# A nanobody against a DUF1292 domain-containing protein

The surface this nanobody covers combines helices, strands and loops, with hydrophobic side chains lying among charged ones. It belongs to a DUF1292 domain-containing protein from Eubacteriales.

Target sequence: MDGGIVMEHNPLMSFNDGLEITYSDLKHNNGEDYIILYFEKPNGKESGFNSAKLKYPGNTFSEVNGFNESEMEELMKHAAKTAPLALEFSKEDSVAEV

Starting nanobody: EVQLQASGGGFVQPGGSLRLSCAASGYTSGTYYIGWFRQAPGKEREFVSAILLRDPSYTYYADSVKGRFTISRDNSKNTVYLQMNSLRAEDTATYYCAPIRNLKYIEELAKADYWGQGTQVTVSS

This is the structural model for those sequences.
Amino acid sequence: MDGGIVMEHNPLMSFNDGLEITYSDLKHNNGEDYIILYFEKPNGKESGFNSAKLKYPGNTFSEVNGFNESEMEELMKHAAKTAPLALEFSKEDSVAEV
Amino acid sequence: EVQLQASGGGFVQPGGSLRLSCAASGYTSGTYYIGWFRQAPGKEREFVSAILLRDPSYTYYADSVKGRFTISRDNSKNTVYLQMNSLRAEDTATYYCAPIRNLKYIEELAKADYWGQGTQVTVSS
């Protein structure tokens, strides 16, 4: 990890309400290609953030902290629009030598 | 990199607002975003904001401008806008717009030597 720490939180989208969406580099497991989307939003407390992870494909949320059910529905709407693009970028990045 | 035409700069008092425009004609294939960069005298050029061409609801902002600046696009005019509110002295800079392939590489793009003319924003102290 020390010689090749790559940005695990690649920039994708942010909103003026503080929500930020980032994505992992392309991951491989048992012949499956996937990424993790990361959702983070300041919660109004000192250095505090609400956060969640989403595995794509599959749309499985994990490590959800602070977001309520209504907020999670909104995160899923964002994921539906952004996750396919993030997967596309991660595949391009894994092939490019740039 | 092909540079787009930015306009709309001017003089404004602290706390004021300005809207910059970026004519989107002429950007190359393979461009996914249009973005704004800025450079104050004696400083390195820095990223400000970007908007996804494919779907303008997808945006990205530098931490220094979140909550104050809003990027948008008018499909009928083929123009990208940067609405700058609550302006501060530190926002004084020349602003440039440029095509961006992937936000992962915006720091490399900011260091490019070949930038067109920008539009000056001056926030009086």

Every structure and binding effect here comes from computation, with nothing measured. Numbering runs sequentially along each chain. Each mutant is compared with the current lead, initially the starting nanobody, which has no reliable modelled pose.

## 1. Positions 33, 103 and 105

This mutant has phenylalanine in place of both Tyr33 (CDR1) and Leu103, and leucine in place of Tyr105 (both CDR3). Of the two designs, the current lead is the better predicted binder. Neither docks convincingly, so contacts cannot explain the difference.

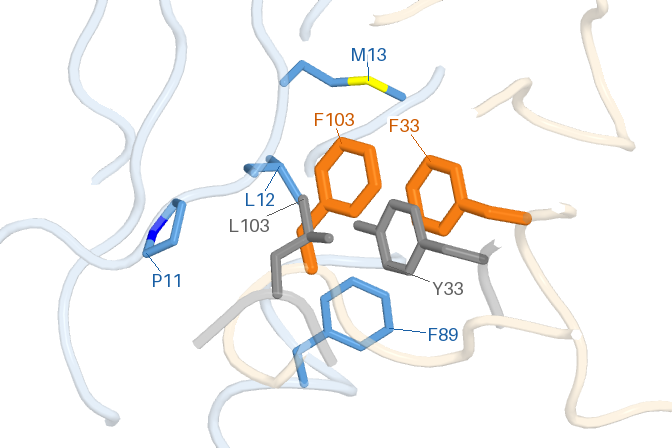
Phenylalanines at binder positions 33 and 103 near target Pro11, Leu12, Met13 and Phe89, with old side chains gray, new ones orange and target residues blue. The close-ups each come from a single predicted structure, whose polar contacts are dashed; some don't hold up in repeat predictions, and the text doesn't count them.

## 2. Position 59

The model suggests that leucine in place of Thr59, in CDR2, leaves affinity lower than before. The swap trades a small polar side chain for a larger hydrophobic one, but without a trustworthy pose the cause stays open.

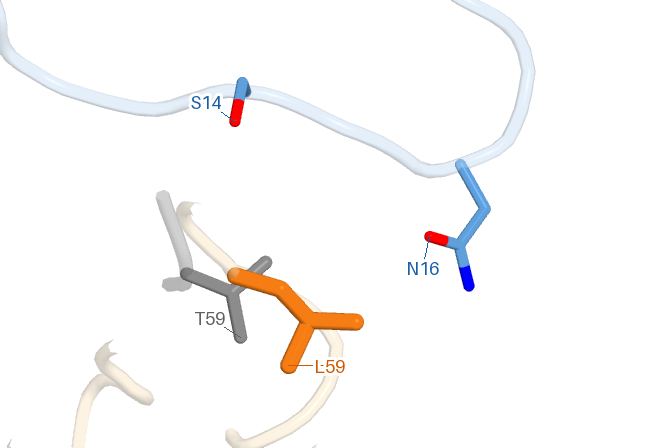
Leucine in place of Thr59, near target Ser14 and Asn16.

## 3. Positions 54, 104 and 113

Predicted binding verdict for leucine in place of Arg54 (CDR2), arginine in place of Lys104 and glycine in place of Asp113 (both CDR3): greatly improved. A credible pose emerges. Arg104 lies against target Met7, Asn10 and Asp93, hydrogen-bonds to Asn10, and forms salt bridges with Asp25 and Asp93. Leu54 and Gly113 make no consistent contact. All three swaps carry forward in the new lead.

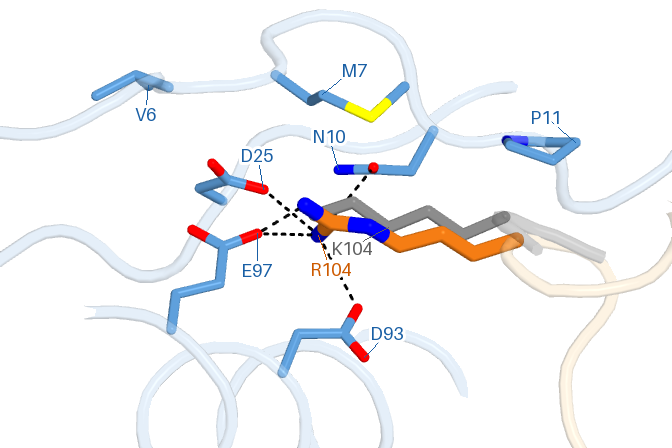
Arginine in place of Lys104, with target Met7, Asn10, Asp25 and Asp93.

## 4. Position 104

With lysine back in place of Arg104, the binder is expected to engage the target far less tightly than the current lead. The pose becomes unreliable, so arginine matters in this background. Both residues are positive, but arginine's broad guanidinium group may span the target's Asp25 and Asp93 more readily.

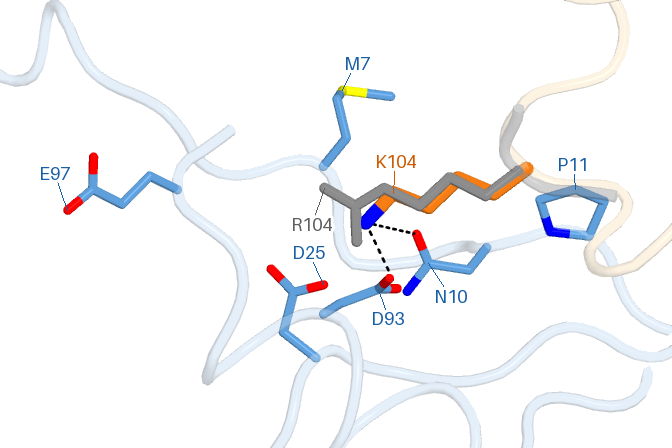
Lysine in place of Arg104, with target Asn10, Asp25 and Asp93.

## 5. Positions 32, 101 and 104

Here serine stands in place of Tyr32, lysine in place of Arg101 and tyrosine in place of Arg104. The current lead is by far the better predicted binder. In the lead, Tyr32 rests on target Leu85 and Phe89 and hydrogen-bonds to Glu88, while Arg101 pairs with Glu92. The mutant gives up that ring and the charge at 104, and has no dependable pose.

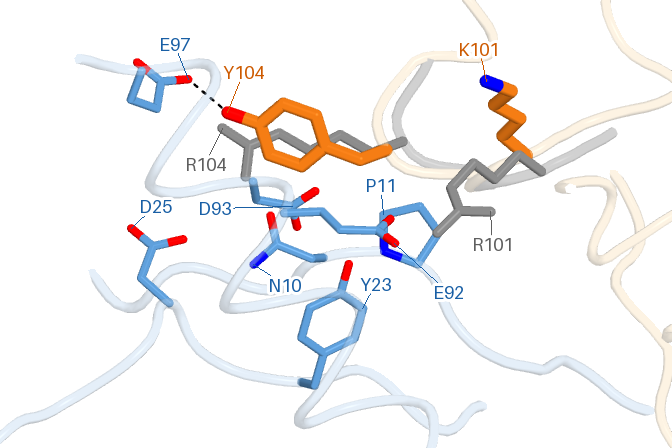
Tyrosine at binder position 104 and lysine at 101, with target Asp25, Glu92 and Asp93.

## 6. Positions 57, 102 and 111

The model suggests that aspartate in place of Ser57, glycine in place of Asn102 and glutamate in place of Lys111 leave affinity much lower. Asn102 packs against target Phe89 and hydrogen-bonds to Asp93; glycine, lacking a side chain, only grazes Phe89. Binder Tyr60, Tyr61 and Tyr105 also lose contacts. Positions 57 and 111 hardly meet the target, making Gly102 the likeliest cause, though it is not tested alone.

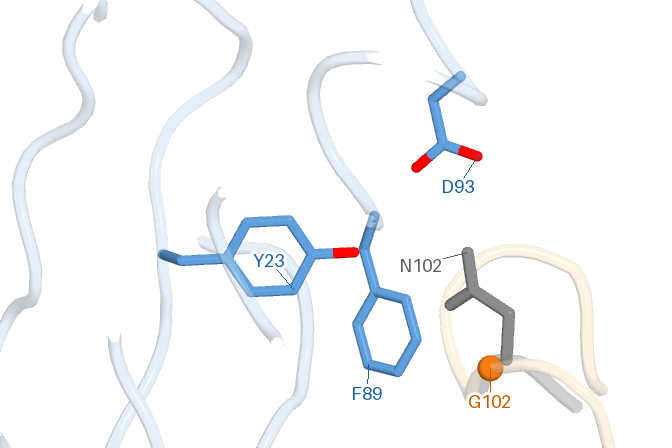
Glycine in place of Asn102, with target Tyr23, Phe89 and Asp93.

## 7. Position 52

Computed binding verdict for valine in place of Leu52, in CDR2: worsened. Both side chains pack against target Met13, though the shorter valine may fill the space less well.

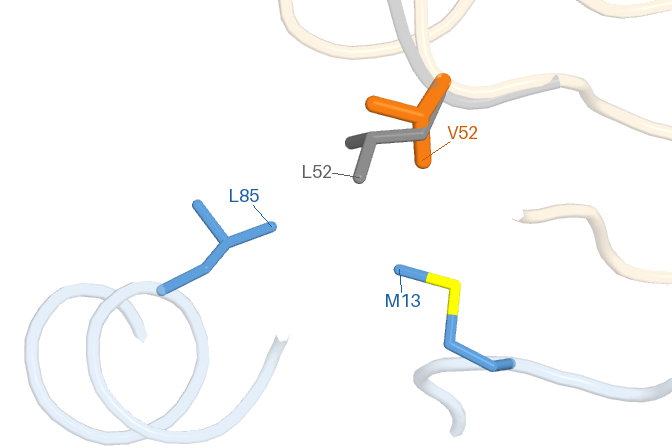
Valine in place of Leu52, with target Met13 and Leu85.

## 8. Position 33

The binder bearing methionine in place of Tyr33 is predicted to engage the target far less tightly. Tyr33 sits against target Met13 and Phe89 and hydrogen-bonds to the backbone of Leu12. With methionine the pose is uncertain, perhaps because a flexible chain cannot replace a flat, rigid ring.

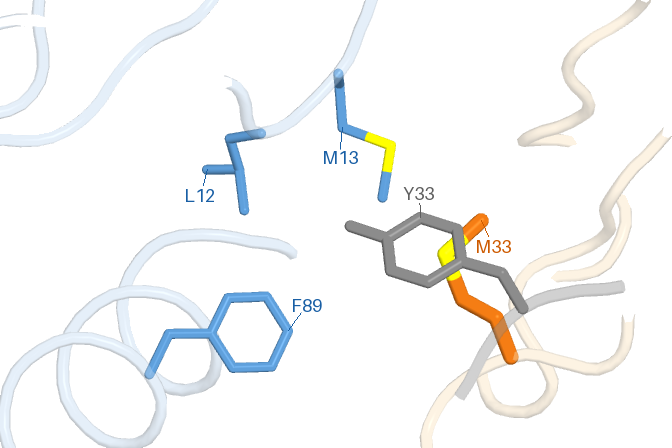
Methionine in place of Tyr33, with target Leu12, Met13 and Phe89.

## 9. Position 33

Between the current lead and the mutant with phenylalanine in place of Tyr33, the better predicted binder is the mutant. The ring still packs against target Met13 and Phe89, while the hydrogen bond to Leu12 goes with the hydroxyl. This hydrophobic patch apparently values the ring more than that bond. The gain comes despite binder Asp63 now approaching the like-charged target Glu20. Phe33 carries forward.

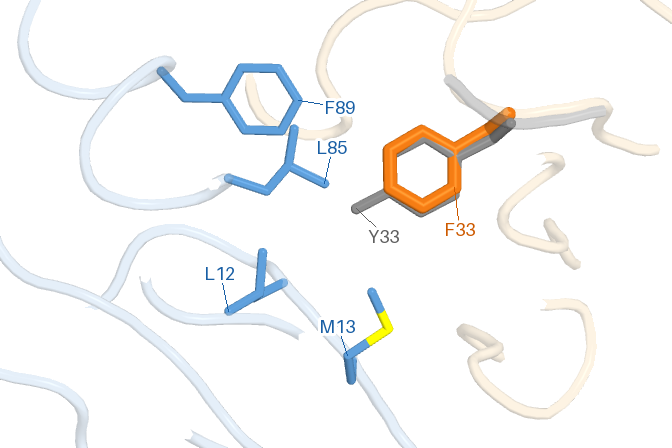
Phenylalanine in place of Tyr33, with target Leu12, Met13, Leu85 and Phe89.

## 10. Positions 57, 102 and 104

The model suggests that aspartate in place of Ser57, arginine in place of Asn102 and lysine in place of Arg104 lower affinity. Arg102 keeps contact with target Phe89 and adds bonds to Tyr23 and Asp93. Lys104 retains the aspartate salt bridges and trades target Glu97 for Glu8. However, binder Phe33 leaves Phe89, and Tyr105 loses its hydrogen bond to Asp93. The larger Arg102 may crowd its neighbours.

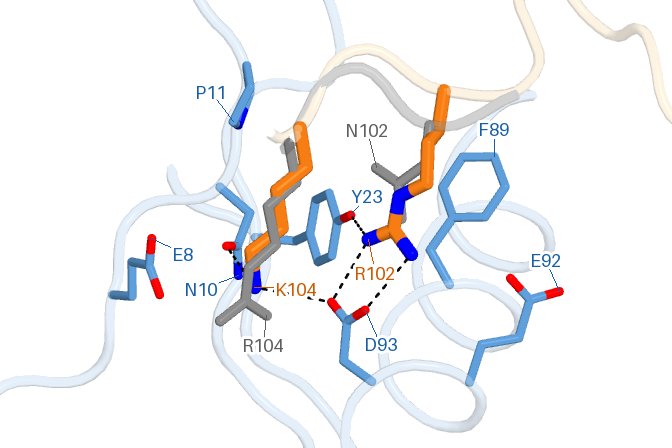
Lysine at binder position 104 and arginine at 102, with target Glu8, Tyr23, Phe89 and Asp93.

## 11. Positions 55, 59 and 104

Predicted binding verdict for glutamine in place of Asp55, asparagine in place of Thr59 and leucine in place of Arg104: much worse. In the lead, Asp55 pairs with target Lys81, and Thr59 hydrogen-bonds to the backbone of Ser14 on a strand. Neutral residues at 55 and 104 cannot form salt bridges, which may be why no clear pose remains.

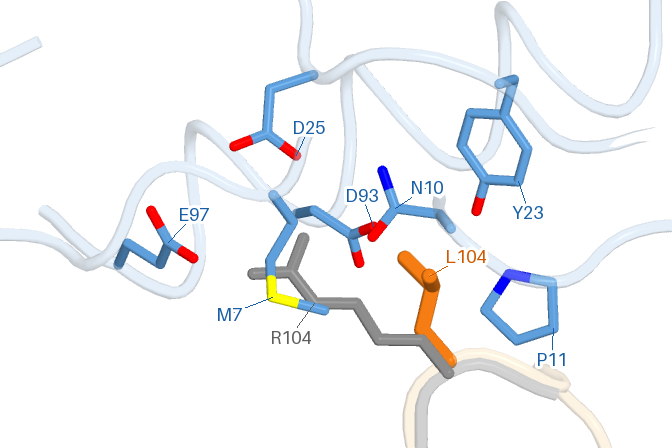
Leucine in place of Arg104, overlaid on the lead's pose, with target Met7, Asp25, Asp93 and Glu97.

## 12. Positions 55, 103 and 105

With methionine in place of Asp55 and phenylalanine in place of both Leu103 and Tyr105, the binder is expected to engage far less tightly. It no longer docks reliably. The swaps remove the charge facing target Lys81, add bulk where Leu103 meets Pro11 and Leu12, and delete the hydroxyl suited to bonding with Asp93. Any of these could contribute.

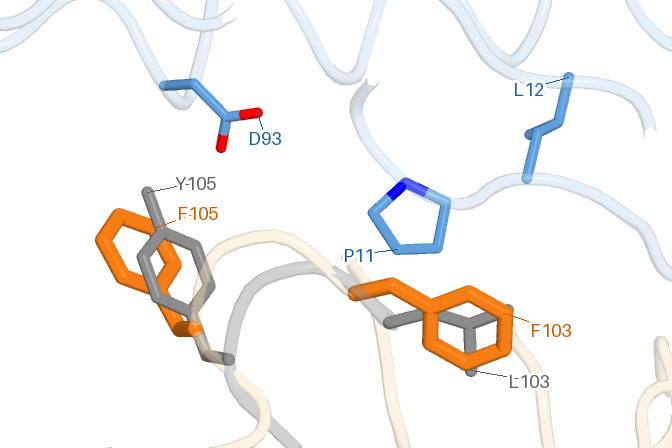
Phenylalanines at binder positions 103 and 105, with target Pro11, Leu12 and Asp93.

## 13. Positions 52, 55 and 101

This mutant has alanine in place of Leu52, tyrosine in place of Asp55 and isoleucine in place of Arg101. The current lead is easily the better predicted binder. Its Arg101 bridges target Glu88 and Glu92, which isoleucine cannot do. With less bulk against target Met13 and no charge facing Lys81 as well, the mutant lacks a convincing pose.

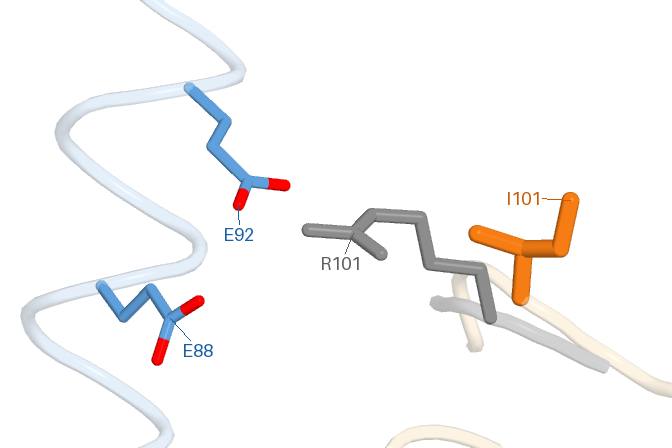
Isoleucine in place of Arg101, overlaid on the lead's pose, with target Glu88 and Glu92.

## 14. Position 104

The model suggests that lysine in place of Arg104, now alongside Phe33, leaves affinity about where it was. Lysine keeps the salt bridges to target Asp25 and Asp93, gives up Met7 and Glu97, and hydrogen-bonds to Asn10. Binder Phe33 shifts from target Phe89 to Leu85. The contrast with mutant 4 suggests that Phe33 makes lysine tolerable, although the contacts do not show how. The lead keeps arginine.

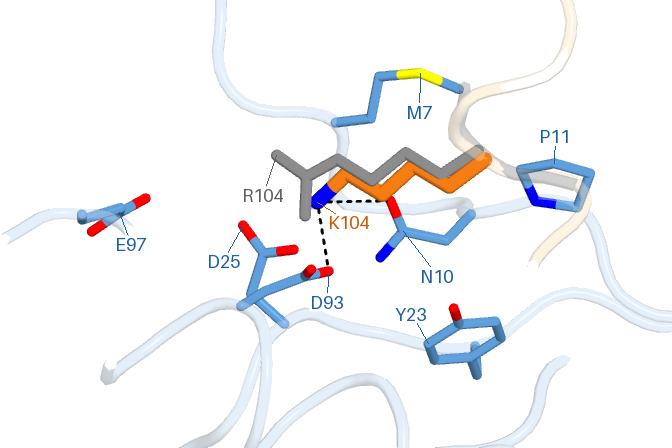
Lysine in place of Arg104, with target Asn10, Asp25, Asp93 and Glu97.

## 15. Positions 57, 104 and 109

Computed binding verdict for aspartate in place of Ser57, lysine in place of Arg104 and valine in place of Leu109: steady. Lys104 again pairs with both target aspartates, and packs against Met7, Asn10 and Pro11, while binder Leu103 slips off target Leu12. Positions 57 and 109 make little or no contact. The lead is unchanged.

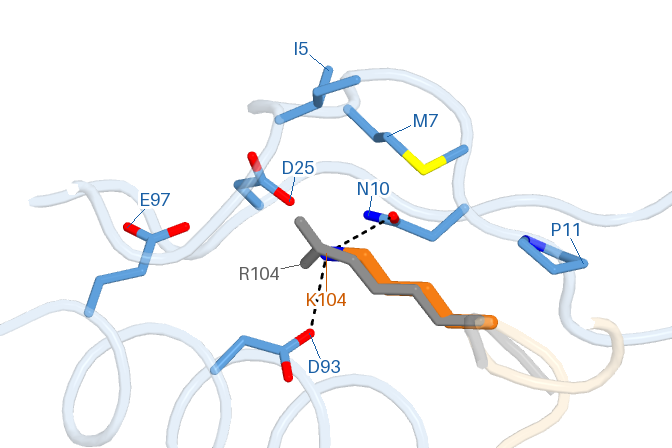
Lysine in place of Arg104, with target Met7, Asn10, Pro11, Asp25 and Asp93.

## 16. Position 57

The binder bearing only aspartate in place of Ser57 is predicted to engage the target more tightly than the current lead. Either residue merely brushes target Phe15, so contacts do not account for the gain. Asp57 carries forward.

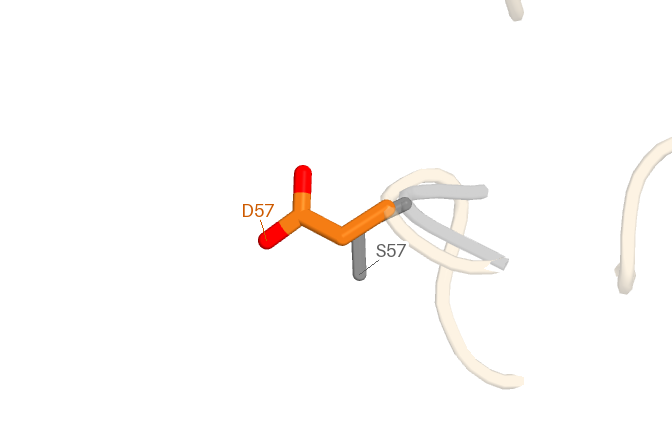
Aspartate in place of Ser57, with no target residue near enough to draw.

## 17. Positions 58, 101 and 103

Here isoleucine stands in place of Tyr58, methionine in place of Arg101 and alanine in place of Leu103. The current lead is much the better predicted binder. Its Tyr58 nestles among target Met13, Phe15, His78, Lys81 and Thr82, hydrogen-bonding to His78. The mutant sheds that ring, the charge at 101 and the bulk at 103, and its pose is unresolved.

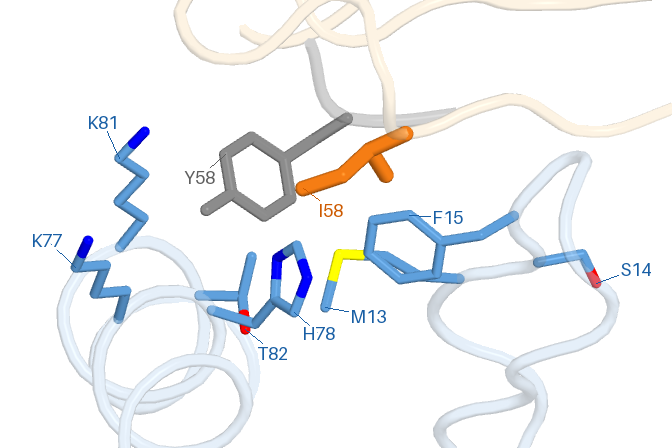
Isoleucine in place of Tyr58, with target Met13, Phe15, His78, Lys81 and Thr82.

## 18. Positions 55, 58 and 104

The model suggests that glutamine in place of both Asp55 and Tyr58, with tyrosine in place of Arg104, leaves affinity far lower. No firm pose survives. Losing the salt bridges to target Lys81, Asp25 and Asp93 together with the ring at 58 is a plausible cause, but the effects cannot be separated.

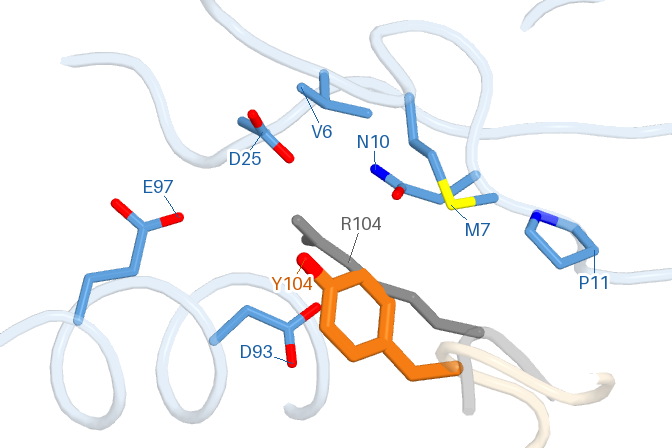
Tyrosine in place of Arg104, overlaid on the lead's pose, with target Met7, Asn10, Asp25 and Asp93.

## The resulting design

Mutant 16, carrying Phe33, Leu54, Asp57, Arg104 and Gly113, is the best design overall. Its predicted binding is far better than the starting nanobody's, and its interface is modelled with moderate confidence.

Final sequence: EVQLQASGGGFVQPGGSLRLSCAASGYTSGTYFIGWFRQAPGKEREFVSAILLLDPDYTYYADSVKGRFTISRDNSKNTVYLQMNSLRAEDTATYYCAPIRNLRYIEELAKAGYWGQGTQVTVSS

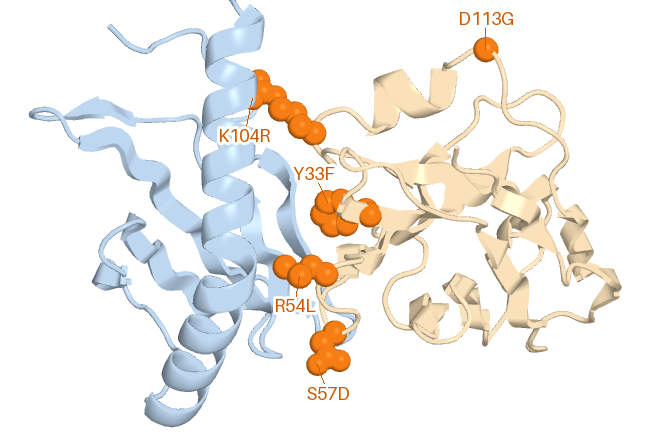
The whole complex, with the target pale blue, the binder pale orange and side chains that differ from the start as orange spheres.

## What this target wants from a binder

Single swaps give the clearest guidance. The predictions favor a positive residue at binder position 104, facing target Asp25 and Asp93, with arginine more dependable than lysine. They also favor phenylalanine at 33 against target Met13 and Phe89, leucine over valine at 52, and, for unclear reasons, aspartate at 57.

Combined swaps suggest keeping the binder's Tyr32 and Tyr58 against the helices, Asp55 opposite target Lys81, Arg101 opposite Glu88 and Glu92, Leu103 against Pro11 and Leu12, and Asn102 and Tyr105 bonded to Asp93. Binder Thr59 and framework residues Tyr60 and Tyr61 line the target strand around Ser14, though the tyrosines are never varied.

The predictions argue against designs that neutralize the salt-bridging residues, remove interface rings or shorten the side chains that cover the target's hydrophobic patches.